# Mutating a nanobody against a bacterial DUF4242 protein

The target is a bacterial DUF4242 domain-containing protein, possibly just one domain of it. Its site combines helix surfaces with neighbouring loops.

Target sequence: MPRYLIERDLPGAANLTTEDLAKIARTSNDAVASLGVPYTWVTSYVAGDKIYCVHEAQDAETIREHARRGGFPCTLVAEVTNEFGPQTADLMPAR

Starting nanobody: EVQLVESGGGVVQPGGSLRLSCAASGFTFDDYMMSWVRQAPGKGPEWVSSINPVTSYALYADSVKGRFTISRDNSKNTLYLQMNSLRPEDTALYYCARDRFGPGLEFFDYSSQGTLVTVSS

This is the structural model for those sequences.
């Protein structure tokens, strides 16, 4: 199932408390369940006035429908086509 | 007992403004998404706007985007709809609803009786 990175512009996101995040998470989990299709909320990061989410779904429209149901901003939806990290260097050893 | 009581409807000329209020009681207001819905004469209900209880992020139908502003004051258990640049096609019965899931009509569990907004010259 395709993986998506979602950017959410949300002024004041840095000020969300743990209690606020728990309520948001509850809403997100309920919205996922309501979709009636395969959907995985992988993780989310709060960074400044933005929230970055990683979800897996059939297509971008399912991502946008989840956002509509949860009342979440959905500024950008991008399909993740590749992932890499420090270990990726091992595929091309230094000469 | 859950109660939603709206006010602020009336007759206004095209281009005018109105502000609707919805007073909520009988539940923890700041745990619920709240929505405005309208029903024009002879038509089915139309979702207008919703507002997230935690972040106050707002969603709007395309037909009202840029003209209407939803807001909430959780300390007063009150939902608002500021309607600007009103058009004759905005004429409808407006009601507020307690909403599980934002846009659309499927997920409301309680609604108010409605207040009539008439936009005519």
């Amino acid at each position: 199932m395709p993986r998506y990175l979602i950017e959410r512009d949300l002024p004041g996101a840095a000020n969300l408390t743990t209690e606020d995040l728990a309520k948001i998470a509850r809403t997100s989990n309920d919205a996922v369940a309501s979709l009636g299709v395969p959907y995985t909320w992988v993780t989310s990061y709060v960074a400044g006035d933005k929230i970055y989410c990683v979800h897996e779904a059939q297509d971008a429209e399912t991502i946008r429908e989840h956002a509509r149901r949860g009342g979440f901003p959905c500024t950008l939806v991008a399909e993740v086509t590749n992932e890499f990290g420090p270990q990726t260097a091992d595929l091309m050893p230094a000469r | 007992e859950v109660q939603l009581v709206e006010s602020g409807g009336g007759v206004v000329q095209p281009g005018g403004s109105l502000r609707l209020s919805c007073a909520a009681s009988g539940f923890t207001f700041d745990d619920y998404m709240m929505s405005w819905v309208r029903q024009a004469p002879g038509k089915g209900p139309e979702w207008v706007s919703s507002i997230n209880p935690v972040t106050s992020y707002a969603l709007y139908a395309d037909s009202v985007k840029g003209r209407f502003t939803i807001s909430r004051d959780n300390s007063k258990n009150t939902l608002y709809l500021q309607m600007n640049s009103l058009r004759p096609e905005d004429t409808a019965l407006y009601y507020c609803a307690r909403d599980r899931f934002g846009p659309g009509l499927e997920f409301f569990d309680y609604s108010s009786q409605g207040t009539l907004v008439t936009v005519s010259s």

The target's helices contribute D20, K23, I24, T27, D30, A31, S34, R68, R69 and G70, and its loops add L10, L16, G71, F72 and P73. Numbering is sequential along each chain, with no antibody scheme.

Each step mutates the template, meaning the best design so far. All structures and binding effects here are computed, and it would take experiments to confirm them.

## Step 1: N52Q

Can N52Q be regarded as beneficial for binding? Yes, it is predicted to help. The binder's N52 hydrogen-bonds to the backbone of target G70 and G71, whereas the longer glutamine simply rests against G71 in this model. Those contacts do not explain the gain. N52Q joins the template.

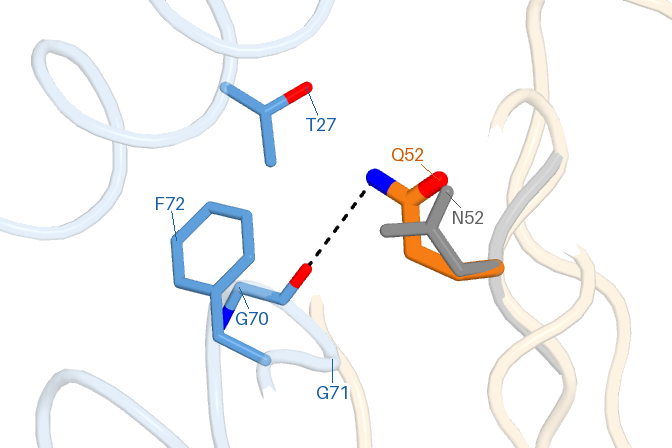
N52Q beside target G70 and G71, with the old side chain gray, the new one orange and target residues blue. Throughout, dashed lines are the polar contacts of just the one model drawn; the discussion ignores those that don't recur across predictions.

## Step 2: T55I

Does T55I tighten or loosen the modelled complex? It loosens it. Threonine lies against the target's L10 and I24, and isoleucine reaches F72 as well. An extra nonpolar contact looks attractive, so the reason for the loss is unclear. The template keeps T55.

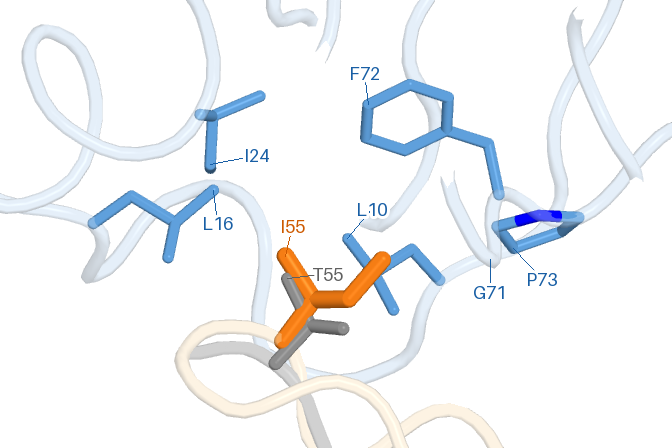
T55I among target L10, I24 and F72.

## Step 3: L59Q and F108L

Is L59Q with F108L a gain or a loss for binding? A predicted gain. The binder's L59 only grazes target R68 and G71, while glutamine's amide hydrogen-bonds to the R68 backbone. Binder position 108 has no lasting target contact before or after. The new bond is a plausible cause, though this step cannot separate the mutations. Both are carried forward.

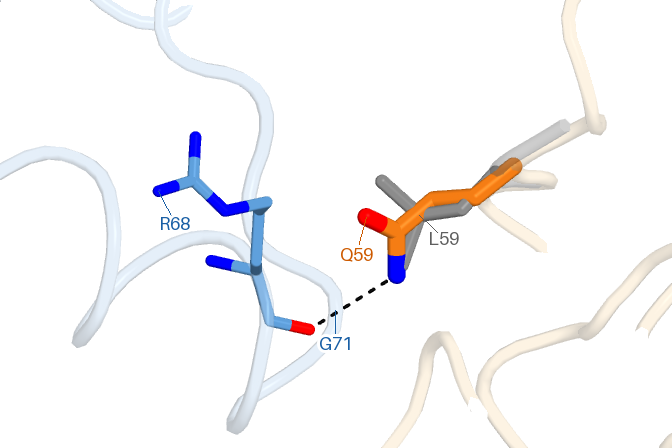
L59Q beside target R68 and G71.

## Step 4: Y57F

Does Y57F help the nanobody engage its target? No, it is predicted to be highly detrimental. The binder's Y57 lies against target G71, F72 and P73. Phenylalanine lacks only the hydroxyl, which suggests that this group matters, but the variant cannot be placed reliably enough to show why. Y57 stays.

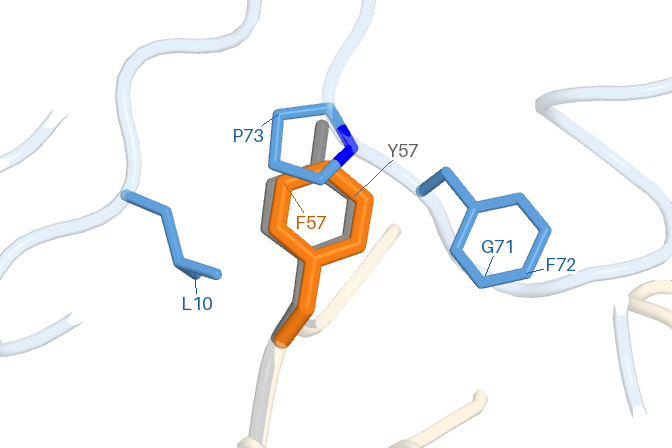
Y57F laid onto the earlier design's pose, near target G71, F72 and P73.

## Step 5: T55I on the updated template

Does T55I tighten or loosen the modelled complex now that Q59 and L108 are present? It tightens it, and enters the template. Isoleucine again adds target F72 to L10 and I24, a sensible match for a hydrophobic patch. Since these are the same contacts as in step 2, they cannot explain the reversal. The mutation's value seems to depend on the rest of the binder.

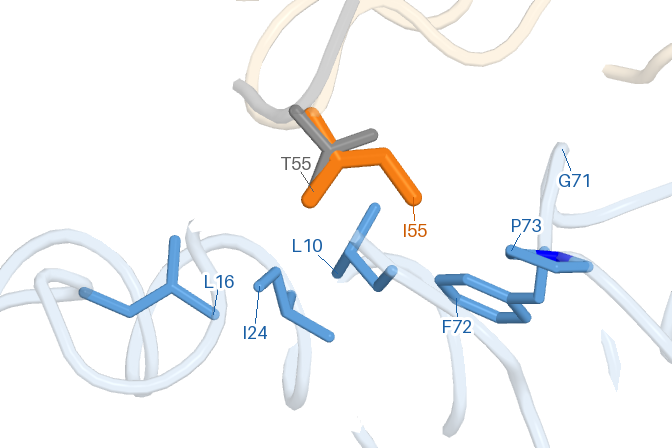
T55I with target L10, I24 and F72.

## Step 6: M33Y

Is M33Y a gain or a loss for binding? A large predicted loss. The binder's M33 merely brushes target R69, G70 and G71. Tyrosine hydrogen-bonds to their backbone and presses against both glycines. The richer contacts do not account for the result, although a bulky ring may be hard to accommodate here. M33 remains.

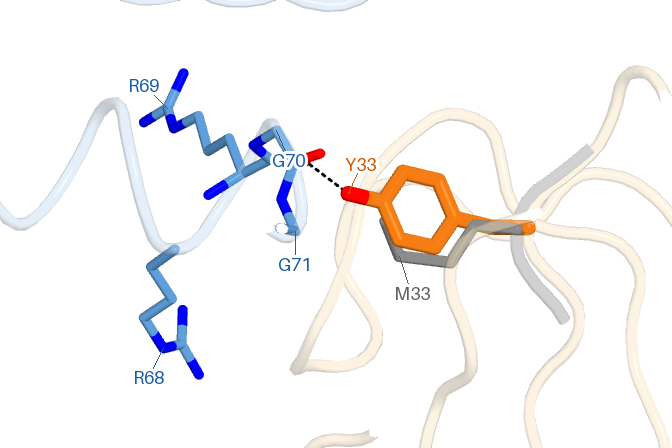
M33Y near target R69, G70 and G71.

## Step 7: Y57H and Q59Y

Can Y57H with Q59Y be counted as beneficial? No, predicted binding is far worse. The pose shifts, and both new side chains hydrogen-bond to target D30, replacing the contacts with G71, F72, P73 and the R68 backbone. The binder's Q52 also loses a bond it makes to the target's G70 backbone in the current template, and binder F101 leaves target A31. The new bonds apparently cannot repay these losses, and neither mutation is kept.

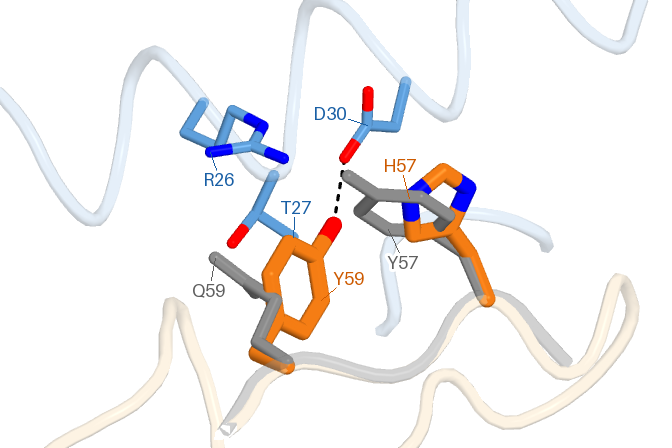
Y57H and Q59Y near target R26, T27 and D30, with the old binder laid onto the new pose.

## Step 8: R100K

Does R100K tighten or loosen the complex? Neither, as predicted binding is about the same. The binder's R100 forms a salt bridge with target D30, while the shorter lysine only skims target R69. That bridge may therefore contribute little. The template retains R100.

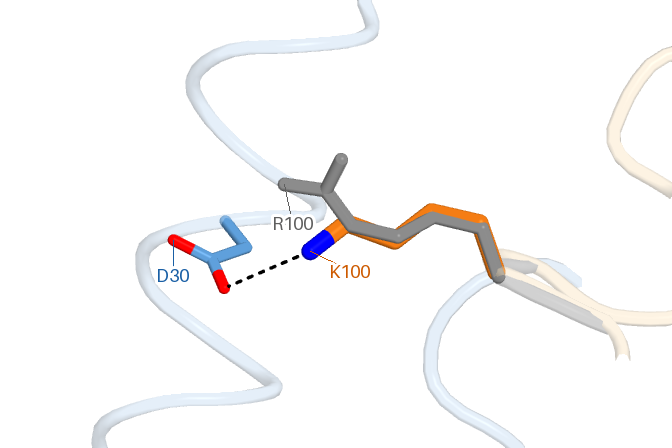
R100K with target D30.

## Step 9: I55L and Y57H

Is I55L with Y57H a gain or a loss? A large loss in predicted binding. Leucine keeps the target's L10, I24 and F72 and adds L16, while histidine touches G71, F72 and P73 as tyrosine does. Nothing in these contacts explains the drop. Altered branching at 55, a smaller ring at 57 or both could be responsible, and both mutations are dropped.

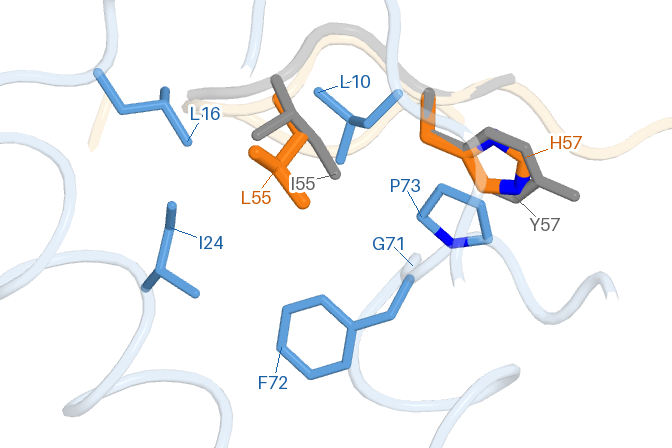
I55L and Y57H near target L10, L16, I24, G71, F72 and P73.

## Step 10: L105I

Is L105I beneficial for engaging the target? No, it is computed to be inconsequential. Neither side chain holds a steady contact with the target, so a swap between these similar residues plausibly leaves the interface alone. L105 stays.

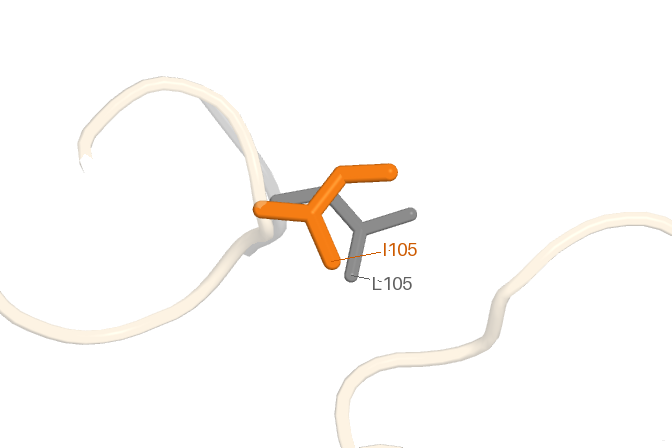
L105I, with no target residue close enough to draw.

## Step 11: V54N

In the model, does V54N tighten or loosen the complex? It loosens it greatly. The binder's V54 sits against D20, K23 and I24 on a target helix, and the asparagine variant has no dependable pose. A polar amide may be a poor partner for I24 and the hydrocarbon stem of K23. V54 is retained.

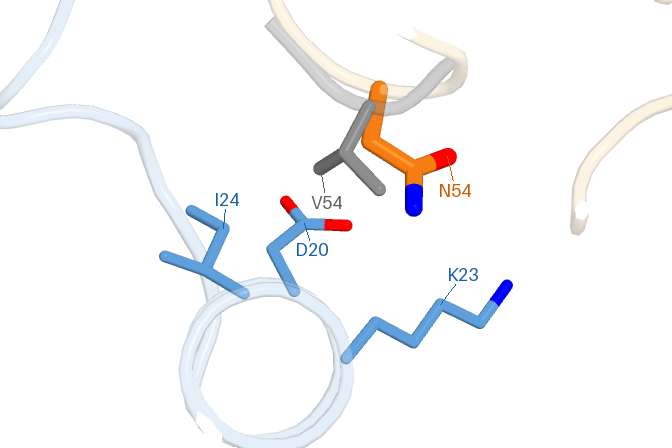
V54N laid onto the earlier design's pose, beside target D20, K23 and I24.

## Step 12: Y57Q

Does Y57Q come out as a gain or a loss? A large predicted loss. Glutamine still reaches target G71 and P73 but gives up tyrosine's contact with F72. A flexible polar chain probably cannot cover this loop as tyrosine does. The template is unchanged.

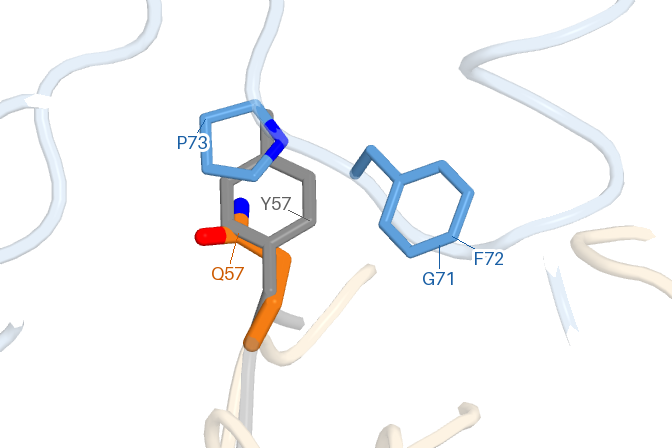
Y57Q against target G71, F72 and P73.

## Step 13: Q59L

Can the reversion Q59L be regarded as beneficial? No, it is strongly detrimental in the model. Leucine's side chain cannot hydrogen-bond to the target's R68 backbone and makes only glancing contact with R68 and G71. Because the binder's L108 stays in place, this step isolates position 59 and supports the idea that its bond matters. Q59 stays.

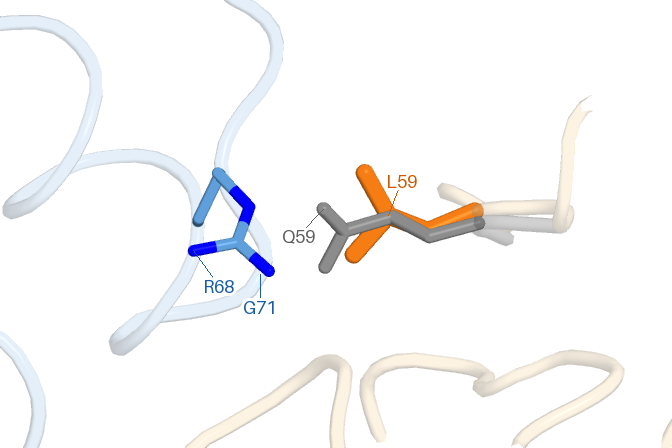
Q59L beside target R68 and G71.

## Step 14: Q52S

Does Q52S tighten or loosen the complex? Neither, with modelled binding little changed. Serine keeps the contact with target G71 but loses glutamine's hydrogen bond to the G70 backbone, so that bond appears dispensable. The template keeps Q52.

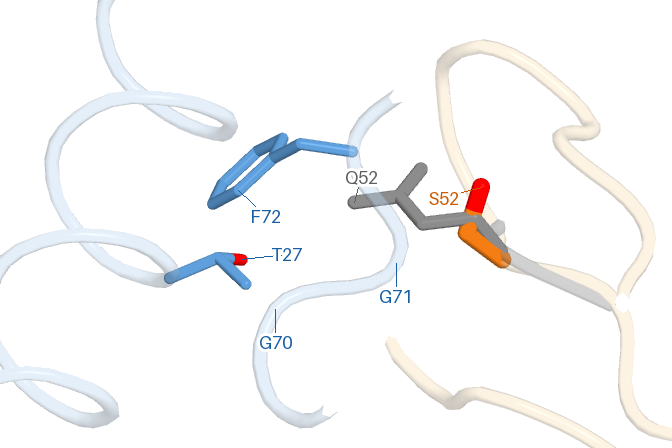
Q52S near target G70 and G71.

## Step 15: V54R

Is V54R a gain or a loss for binding? A heavy loss, by prediction. Valine fits against target D20, K23 and I24, whereas the arginine variant cannot be positioned with confidence. Arginine could in principle pair with D20, but it may be too long and polar for this spot. V54 stays.

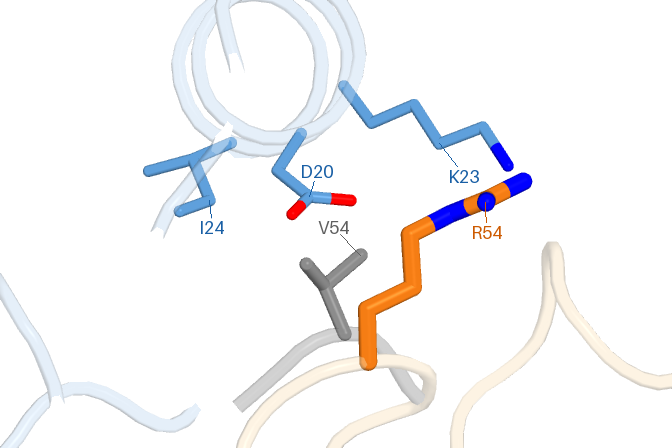
V54R laid onto the earlier design's pose, near target D20, K23 and I24.

## Step 16: V54Y

Does V54Y benefit engagement of the target? No, it is predicted to be detrimental, though less so than asparagine or arginine. Tyrosine touches target K23 but loses valine's contacts with D20 and I24. Together, these variants suggest that the position needs a side chain both compact and nonpolar. The template keeps valine.

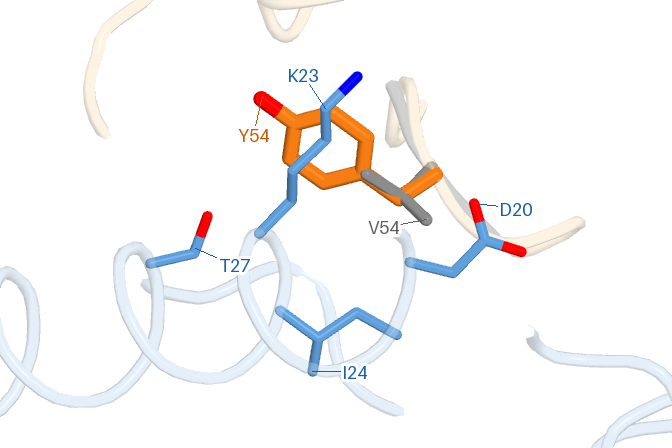
V54Y beside target D20, K23, I24 and T27.

## Step 17: Q52D

Does Q52D tighten or loosen the modelled complex? It loosens it sharply. The nanobody adopts a different pose, where aspartate has lost glutamine's contacts with target G70 and G71 and hardly reaches R69. Since the small, neutral serine is tolerated, negative charge is a likelier cause than shorter length. Q52 remains.

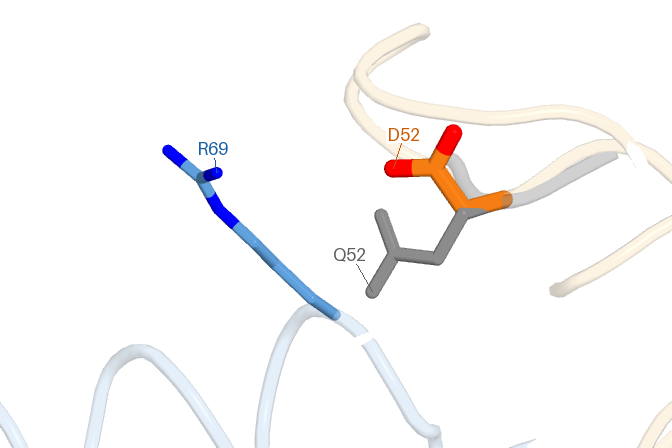
Q52D near target R69, with the old binder laid onto the new pose.

## Step 18: R100K and L105I

Is R100K with L105I a gain or a loss? The prediction is a wash, as for each alone. This time lysine preserves arginine's salt bridge with target D30, while binder position 105 still has no stable target contact. Lysine fares similarly with or without the bridge, again suggesting a minor role for it. Neither mutation is adopted.

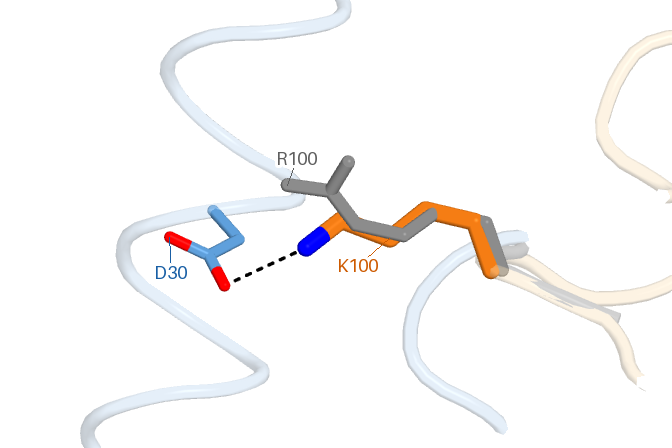
R100K beside target D30.

## What this target wants from a binder

The best design carries N52Q, T55I, L59Q and F108L. It is predicted to bind far better than the starting nanobody, with moderate confidence in the modelled interface.

Final sequence: EVQLVESGGGVVQPGGSLRLSCAASGFTFDDYMMSWVRQAPGKGPEWVSSIQPVISYAQYADSVKGRFTISRDNSKNTLYLQMNSLRPEDTALYYCARDRFGPGLEFLDYSSQGTLVTVSS

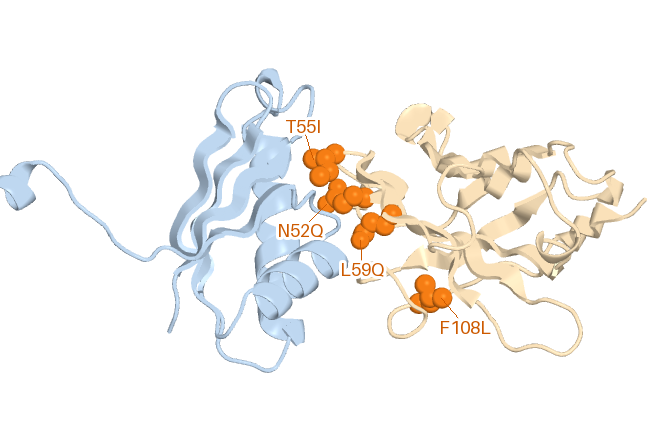
The whole final complex, with the target pale blue, the binder pale orange and side chains that differ from the start as orange spheres.

The predictions favor compact, nonpolar valine at binder position 54, against target D20, K23 and I24. Next door, I55 covers the target's L10, I24 and F72, though it helps only in the template containing Q59 and L108. They also favor tyrosine at 57, over target G71, F72 and P73, and glutamine at 59, bonded to the target's R68 backbone. At 52, neutral, polar glutamine or serine suits the surface at target G71.

Another binder loop completes the interface. Its F101 lies against target D30, A31, S34 and R69, its P103 meets target R68, and its F107 and G102 backbone engage target R69. These binder residues are never mutated, so their preferences are untested. Nearby, position 100 accepts arginine or lysine, and 105 accepts leucine or isoleucine.

The predictions argue against polar or bulky residues at binder position 54, aspartate at 52, tyrosine at 33, leucine at 59 and replacing Y57, even with phenylalanine. They favor side chains that fit the existing pose, and extra contacts alone do not guarantee that fit.